# Editing a minibinder against the ferric uptake regulation protein

Target, the ferric uptake regulation protein from an Acidobacteriota bacterium: MHPPLATSLKVPPAGEENAQFRALLRRDGLRMTPERSIILEEIFKVEGHFQPDDLLVRFRTNGVRISRATIYRTLDLLVSCGLVRREIFTGGVHYERAHDVEGHAHHDHLVCISCSAIFEFHNSEIERLQEVVCREFDFEPHSHSHQISGLCAGCRQRAAAV

Starting binder: MRELLEKILEPGFSEEEFWEVYNEMRDIVYEAQEGGDSDDDYKNFFLDEDELSDFMTSFADNYPSEEFLDKVRKLLQ

A model of the two together, with the target as the first chain:
């Protein structure tokens, strides 16, 4: 039995995100500009999902001016190196850190189709079953993303009251 | 600003010179954002400080590609 993928991938320790991003930039002949460093640092302060305009607002509030195009470009690079994930929800494109500060992967979401609320979940039994499926196909997983669409409790209550 | 753009095209433009030019452009952007009285004539080349910031990103990503250098040459025409 070879569980190589579950044991071969580790959540990077605190501080490795900067080194990982620099390594991608160096590999591609790109540079770590001050703007890219500032964007990386700010992303790691954000809890949950955000859109690029959320970063723009945060920077303006702090007296930092970074263009929209620079933010989008940097997010593309961060997605390429696996530090940030891009998800498409009802309200448009969202981004989030690939892992929280405790190293928990941010893969799985419930999305309300009525109010657009997003709820993150992690369930070790679902993760285990995904591994079983991968083994059945001799499949090497690199990542997964699981989105369940439906109605949240609040929207279900409103629909029942109609 | 013309002098900075011309320097990018000089033979033997070094990594140290890259950062000197980049940081000087960054200072120009910051001065424009604070409403300062800048003698730099960057608006002869860029619409506003946001366009200059976008150029700086392209400079960091694309120098020394021929496409990027042609963009610089066109700015200097």
């Amino acid at each position: 039995m070879h569980p190589p993928l579950a044991t071969s991938l580790k959540v990077p320790p605190a501080g490795e995100e900067n080194a990982q991003f620099r390594a991608l930039l160096r590999r591609d002949g790109l540079r770590m500009t001050p703007e890219r460093s500032i964007i990386l640092e700010e992303i790691f302060k954000v809890e949950g999902h955000f859109q690029p305009d959320d970063l723009l607002v945060r920077f303006r509030t702090n007296g930092v001016r970074i263009s929209r195009a620079t933010i989008y470009r940097t997010l593309d690079l961060l997605v390429s190196c696996g530090l940030v994930r891009r998800e498409i929800f009802t309200g448009g494109v969202h981004y989030e850190r690939a892992h929280d500060v405790e190293g928990h992967a941010h893969h799985d979401h419930l999305v309300c189709i009525s109010c657009s609320a997003i709820f993150e979940f992690h369930n070790s039994e679902i993760e285990r079953l995904q591994e079983v499926v991968c083994r059945e196909f001799d499949f090497e997983p690199h990542s997964h993303s699981h989105q369940i669409s439906g109605l949240c409790a609040g929207c279900r209550q409103r629909a029942a009251a109609v | 600003m013309r002098e900075l753009l011309e320097k990018i095209l000089e033979p033997g433009f070094s990594e140290e010179e890259f950062w000197e030019v980049y940081n000087e452009m960054r200072d120009i952007v910051y001065e424009a954002q604070e409403g300062g009285d800048s003698d730099d004539d960057y608006k002869n080349f860029f619409l506003d400080e946001d366009e200059l910031s976008d150029f700086m990103t392209s400079f960091a990503d694309n120098y020394p590609s021929e496409e990027f250098l042609d963009k610089v040459r066109k700015l200097l025409q």

All structures and outcomes described here were predicted by computer, and none was measured in an experiment.

## Mutant 1: D54T

In the starting design, D54 on helix 3 formed a hydrogen bond with target S67. Replacing it with threonine was predicted to boost binding greatly, and this mutant became the current lead.

T54 kept the hydrogen bond and also packed against target A69. Elsewhere, binder V29 and E49 came to rest against target R65, and binder Y30 bonded to that arginine's backbone. Threonine probably suited the site because it offers a hydroxyl to the serine and a methyl group to the alanine.

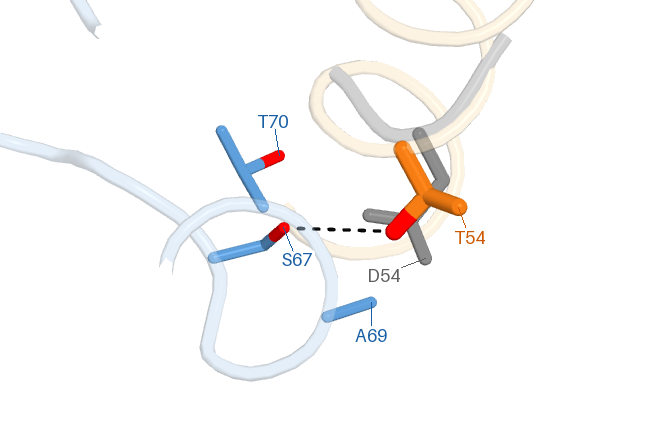
D54T beside target S67, A69 and T70, with the old side chain in gray, the new one in orange and target residues in blue. Here and below, any dashes link polar atoms that lie close in one sampled model; the text follows the consensus of the predictions, so the two can differ.

## Mutant 2: F18M

F18, on helix 2, lay against target R31. With methionine in its place, predicted affinity fell sharply, and the edit was dropped.

M18 still packed on R31, but binder R26 lost its contacts with target P34 and E35, and binder E49 no longer packed on target R65. A flat aromatic ring can stack against an arginine, and flexible methionine may have held the helix less firmly in place.

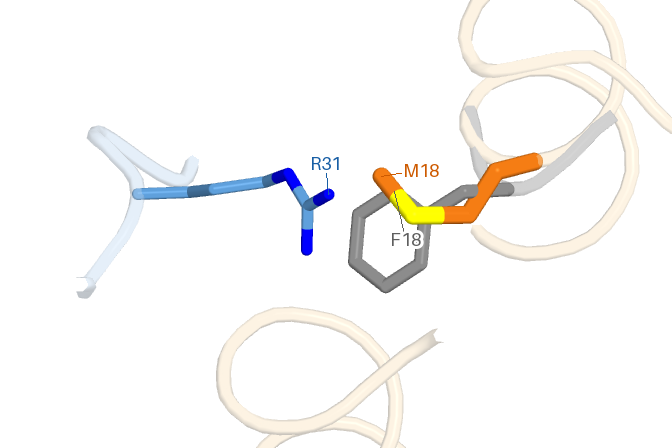
F18M beside target R31.

## Mutant 3: F18Y

This edit added a hydroxyl to the ring of F18, which packed on target R31. The mutant was predicted to bind far worse than the current lead and was set aside.

No reliable bound structure emerged, so contacts could not explain the loss. Aromatic character alone was evidently insufficient, perhaps because the site called for both the size and the nonpolar edge of phenylalanine.

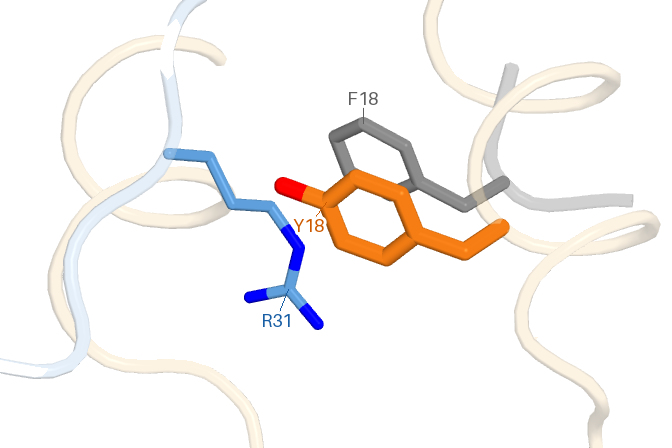
F18Y beside target R31.

## Mutant 4: F18D/Y30F/D50P/A60V

In the current lead, F18 packed on target R31, and the backbone of A60 hydrogen-bonded to the same residue. Y30 touched target V64 and R65 and bonded to the R65 backbone, while D50 formed a salt bridge with R65. The four edits together were predicted to be strongly deleterious, and none was kept.

The binder's placement was too uncertain to interpret. Losing the F18 ring, putting proline into helix 3 and enlarging A60 were all plausible causes, but their effects could not be separated.

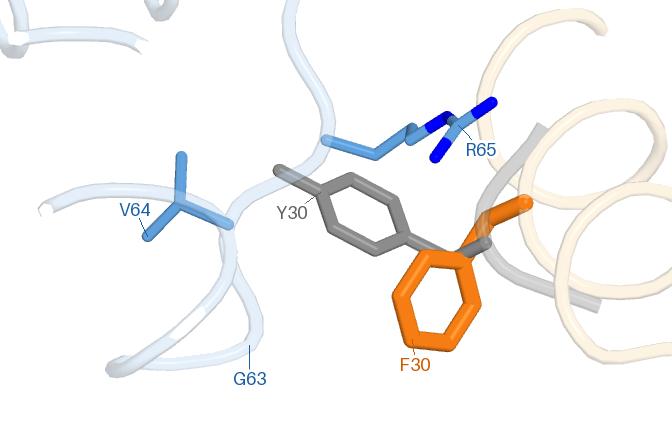
Y30F, overlaid on the lead's pose, with target G63, V64 and R65.

## Mutant 5: Q33N

Q33, on helix 2, packed on target R65 and hydrogen-bonded to the backbone of target G63. Shortening it by one methylene was predicted to be beneficial, and the mutant became the current lead.

N33 still packed on R65, but the G63 bond disappeared, as did the salt bridge from binder D50 to R65. The contacts therefore did not account for the gain. A shorter amide may simply have fitted beside this target loop more easily.

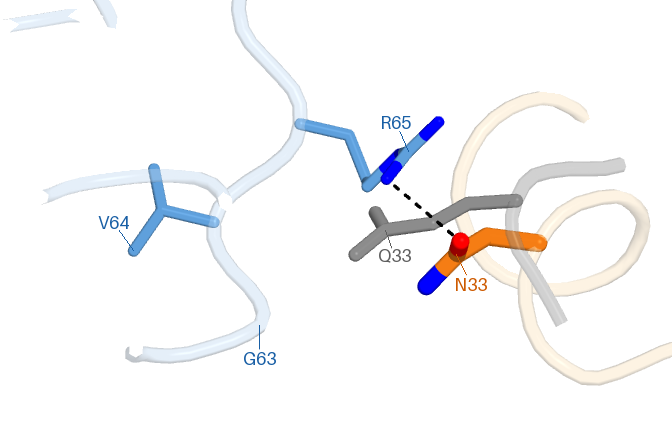
Q33N beside target G63, V64 and R65.

## Mutant 6: F13L/Y30K/G36K/S58D

Of these four binder residues, only Y30 made consistent contact with the target, packing on R65 and bonding to its backbone. F13 and G36 lay in loops, and S58 in helix 3. Predicted affinity rose, and all four edits passed into the current lead.

None of the new side chains held a lasting contact with the target. However, binder N33 gained a hydrogen bond to the backbone of target G63, and binder D50 recovered its salt bridge with target R65. The benefit may have been indirect and could not be assigned to one edit, although the Y30 contacts were evidently dispensable in this setting.

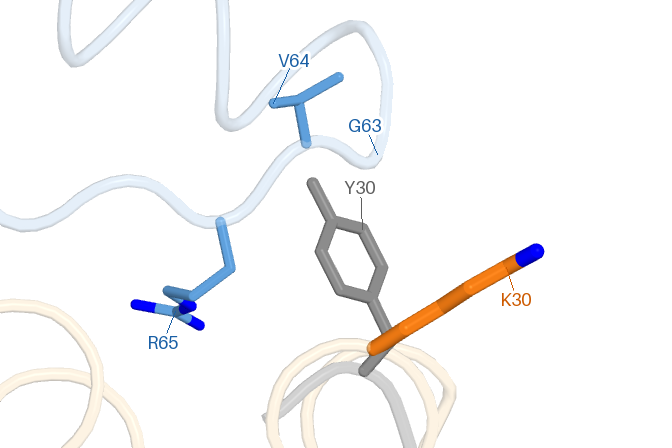
Y30K beside target G63, V64 and R65.

## Mutant 7: N33W

N33 now hydrogen-bonded to target R65 and the backbone of target G63, besides packing on R65. Tryptophan at this position was predicted to diminish binding, so asparagine stayed.

W33 retained only the packing. Binder E49 also stopped packing on R65, binder D50 lost a salt bridge with target R60, and binder S53 lost its bond to the backbone of target S67. The bulky ring probably disturbed a polar network that accommodated a small amide better.

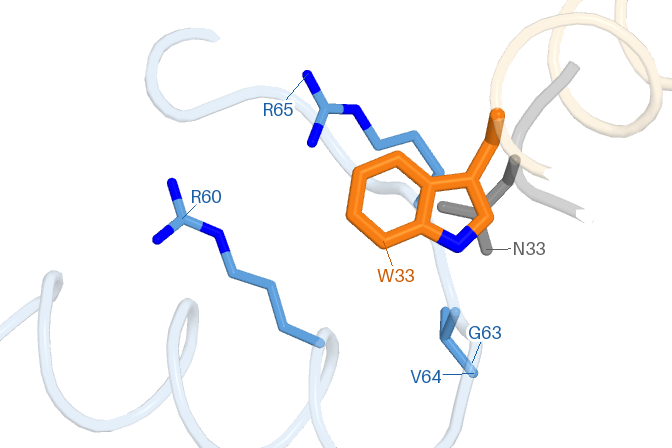
N33W among target R60, G63, V64 and R65.

## Mutant 8: F18L/Y22R/S53D/D61L

On helix 2, F18 packed on target R31, while Y22 packed on target T33 and E35 and hydrogen-bonded to E35. On helix 3, S53 bonded to the backbone of target S67, and D61 touched target L30 and formed salt bridges with target R36 and R73. The combination was predicted to bind much worse and was discarded.

The binder adopted a different pose, in which L18 only grazed target R31, M32 and P34. R22 packed on P34 and paired with target E35, and D53 paired with target R65. L61 packed on target T70 and R73 and bonded to R36 through its own backbone. The new charge pairs apparently could not replace two aromatic contacts and the D61 salt bridges.

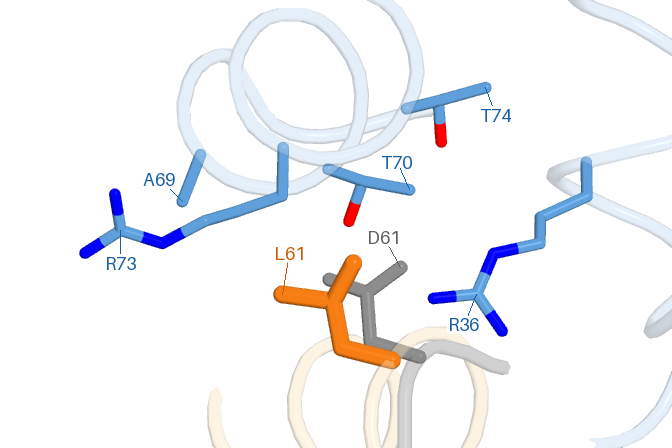
D61L, with the two binders superimposed, near target R36, A69, T70, R73 and T74.

## Mutant 9: W19F/A60Y/D61E/Y63F

Binder W19 packed on target R31 and T33, the A60 backbone bonded to R31, and loop residue Y63 brushed the same arginine. D61 bridged target R36 and R73. Predicted affinity dropped steeply with these edits, and the current lead was unchanged.

No dependable pose was found. Three edits were chemically conservative, which made the much larger tyrosine at position 60 a natural suspect, but the mutant did not isolate it.

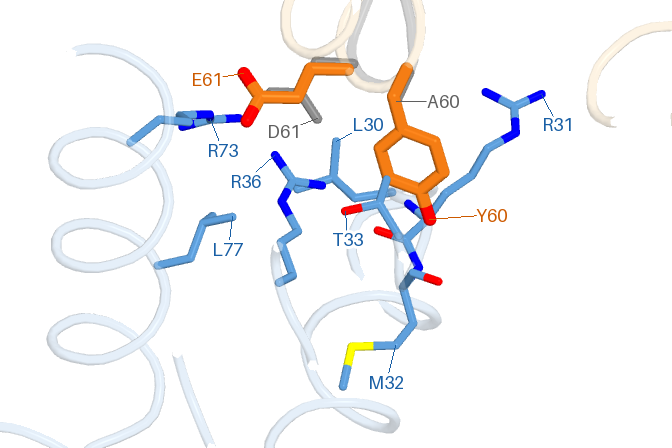
A60Y and D61E, overlaid on the lead's pose, with target L30, R31, M32, T33, R36, R73 and L77.

## Mutant 10: D61P

D61, on helix 3, touched target L30 and paired its carboxylate with target R36 and R73. Proline here was predicted to be highly deleterious and was not adopted.

The complex could not be modelled with confidence. Proline both removed the negative charge and lacked the backbone NH used in helical hydrogen bonding, so the loss could have reflected missing salt bridges, a distorted helix or both.

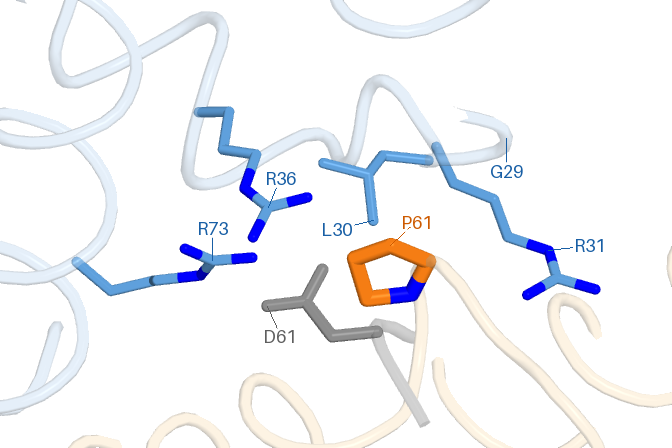
D61P, overlaid on the lead's pose, with target G29, L30, R31, R36 and R73.

## Mutant 11: A60Q

A60, on helix 3, hydrogen-bonded to target R31 through its own backbone. Glutamine was predicted to diminish binding severely, and alanine was retained.

This mutant also lacked a trustworthy pose. Because glutamine can make the same backbone bond, the likelier problem was space. Crowding would also fit the earlier combinations that placed valine or tyrosine here.

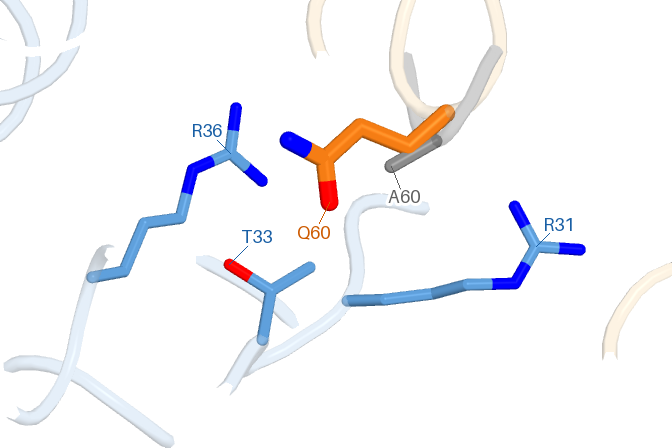
A60Q near target R31, T33 and R36.

## Mutant 12: E15D/W19G/R26K/M56Q

On helix 2, E15 formed a salt bridge with target R31, W19 packed on target R31 and T33, and R26 packed on target P34 and E35 while pairing with E35. M56, on helix 3, scarcely reached E35. The mutant was predicted to bind far worse, and its edits were abandoned.

The pose shifted. D15 and K26 preserved their salt bridges and added bonds to the target backbone, and Q56 hydrogen-bonded to target T33 and E35. G19, however, only skimmed target P34, while binder F18 moved from target R31 to T33 and binder Y22 left T33. The added polar contacts probably failed to offset the disrupted aromatic packing, though no single edit could be blamed.

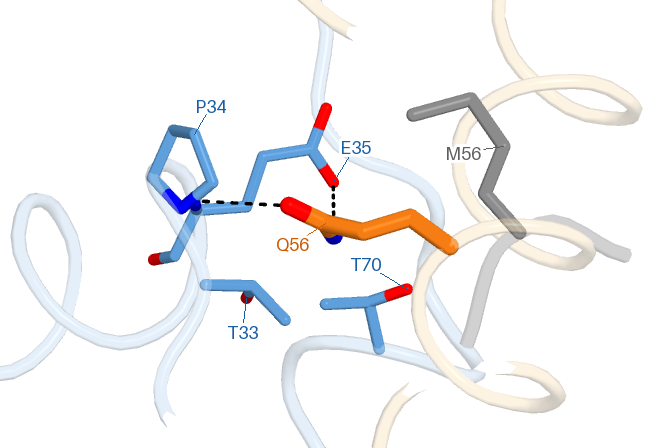
M56Q near target T33, P34, E35 and T70.

## Mutant 13: V29S

V29, on helix 2, packed against target R65. With serine there, predicted affinity fell, and valine was kept.

S29 hardly touched R65. Arginine has a hydrocarbon stem beneath its charged tip, and valine probably offered it a nonpolar surface that the smaller, polar serine could not.

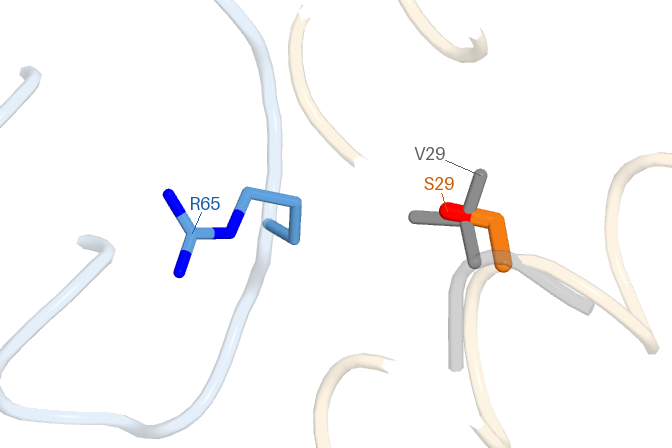
V29S beside target R65.

## Mutant 14: F18M/V29Y/E49D/Y63Q

Binder F18 packed on target R31, and Y63 lightly touched it. V29 and E49 both packed on target R65, with E49 also forming a salt bridge. Changing all four was predicted to be strongly deleterious, so the current lead stood.

M18 and Q63 made only glancing contact with R31. Y29 packed on target R65 and S67 and bonded to the S67 backbone, but the shorter D49 had no stable partner. Binder S53 and D61 gained hydrogen bonds, whereas N33 lost its bond to target G63 and D50 lost both salt bridges. F18M had already been costly alone, and the thinner network around R65 may have added to the loss.

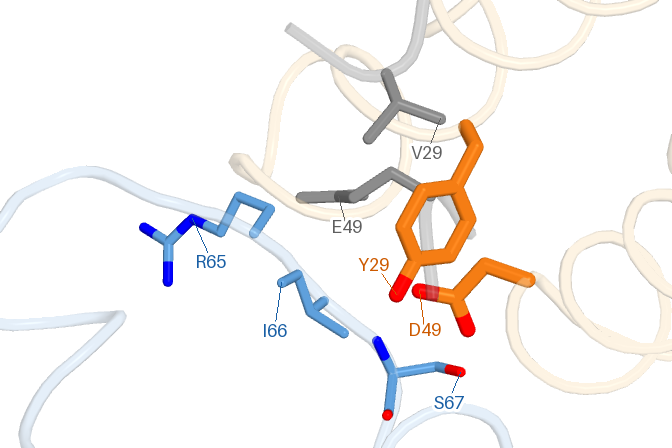
V29Y and E49D near target R65, I66 and S67.

## Mutant 15: E15Q/F18I/D61E/Y63W

Three of these binder residues met target R31: E15 through a salt bridge, F18 through packing and Y63 only marginally. D61 paired with target R36 and R73. Predicted affinity fell greatly, and the edits were not carried forward.

No convincing pose was obtained. Removing both the charge and the ring that faced R31 was a plausible cause. As in mutant 9, D61E came with other edits, so its own effect remained unknown.

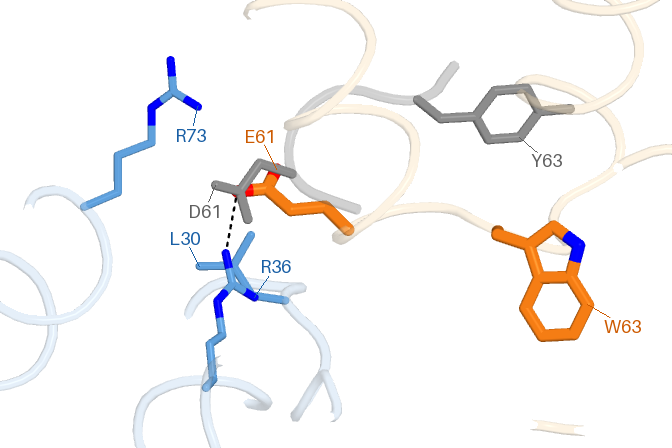
D61E and Y63W near target L30, R36 and R73.

## Mutant 16: Y22Q/R26Q/V29A/M56L

Binder Y22 and R26 covered target T33, P34 and E35, engaging E35 with a hydrogen bond and a salt bridge, respectively. M56 just brushed E35, and V29 packed on target R65. This mutant was predicted to bind much worse and was not kept.

Its bound position was unresolved. The edits removed a ring, a positive charge and part of a nonpolar contact along helix 2, and any of these losses could have contributed.

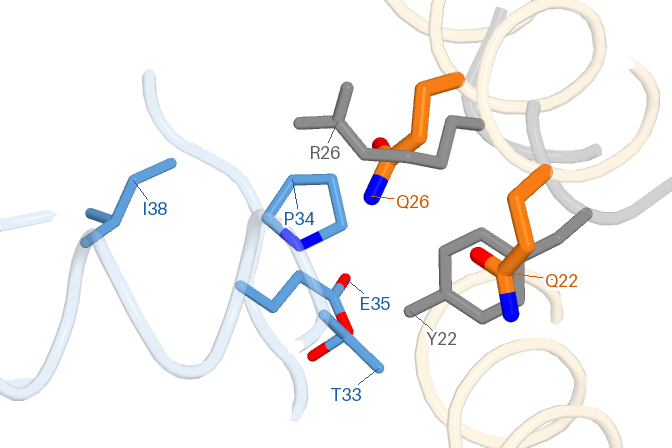
R26Q and Y22Q near target T33, P34, E35 and I38.

## The resulting design

The best design was mutant 6, which carried F13L/Y30K/Q33N/G36K/D54T/S58D. It was predicted to bind far better than the starting design, with a confidently modelled interface.

Final binder: MRELLEKILEPGLSEEEFWEVYNEMRDIVKEANEGKDSDDDYKNFFLDEDELSTFMTDFADNYPSEEFLDKVRKLLQ

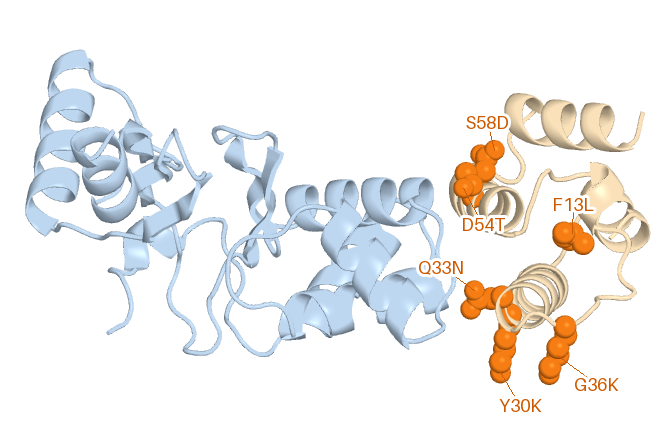
The final complex, with the target in pale blue, the binder in pale orange and side chains that differ from the start as orange spheres.

## What this target wants from a binder

The predictions favored a binder whose helices 2 and 3 met the target's arginines with both negative charge and close packing. Target R31 was served by acidic E15, aromatic F18 and W19, and the backbone of a small A60. Binder D61 supplied a carboxylate to target R36 and R73, while binder Y22 and R26 offered a ring, a hydrogen bond and a positive charge to the target's T33–E35 stretch. E15, W19, Y22 and R26 were changed only in combinations, so their individual importance was less certain.

Around target R65, the favored arrangement was nonpolar V29, the short amide of N33, and acidic E49 and D50. Small hydroxyl-bearing residues at binder positions 53, 54 and 57 lined target S67, A69 and T70, with threonine at 54 giving the largest predicted gain.

The predictions argued against replacing F18, even with methionine or tyrosine, and against enlarging A60, placing proline at 61, tryptophan at 33 or serine at 29. They also gave no support to trading the aromatic contacts on helix 2 for extra polar bonds.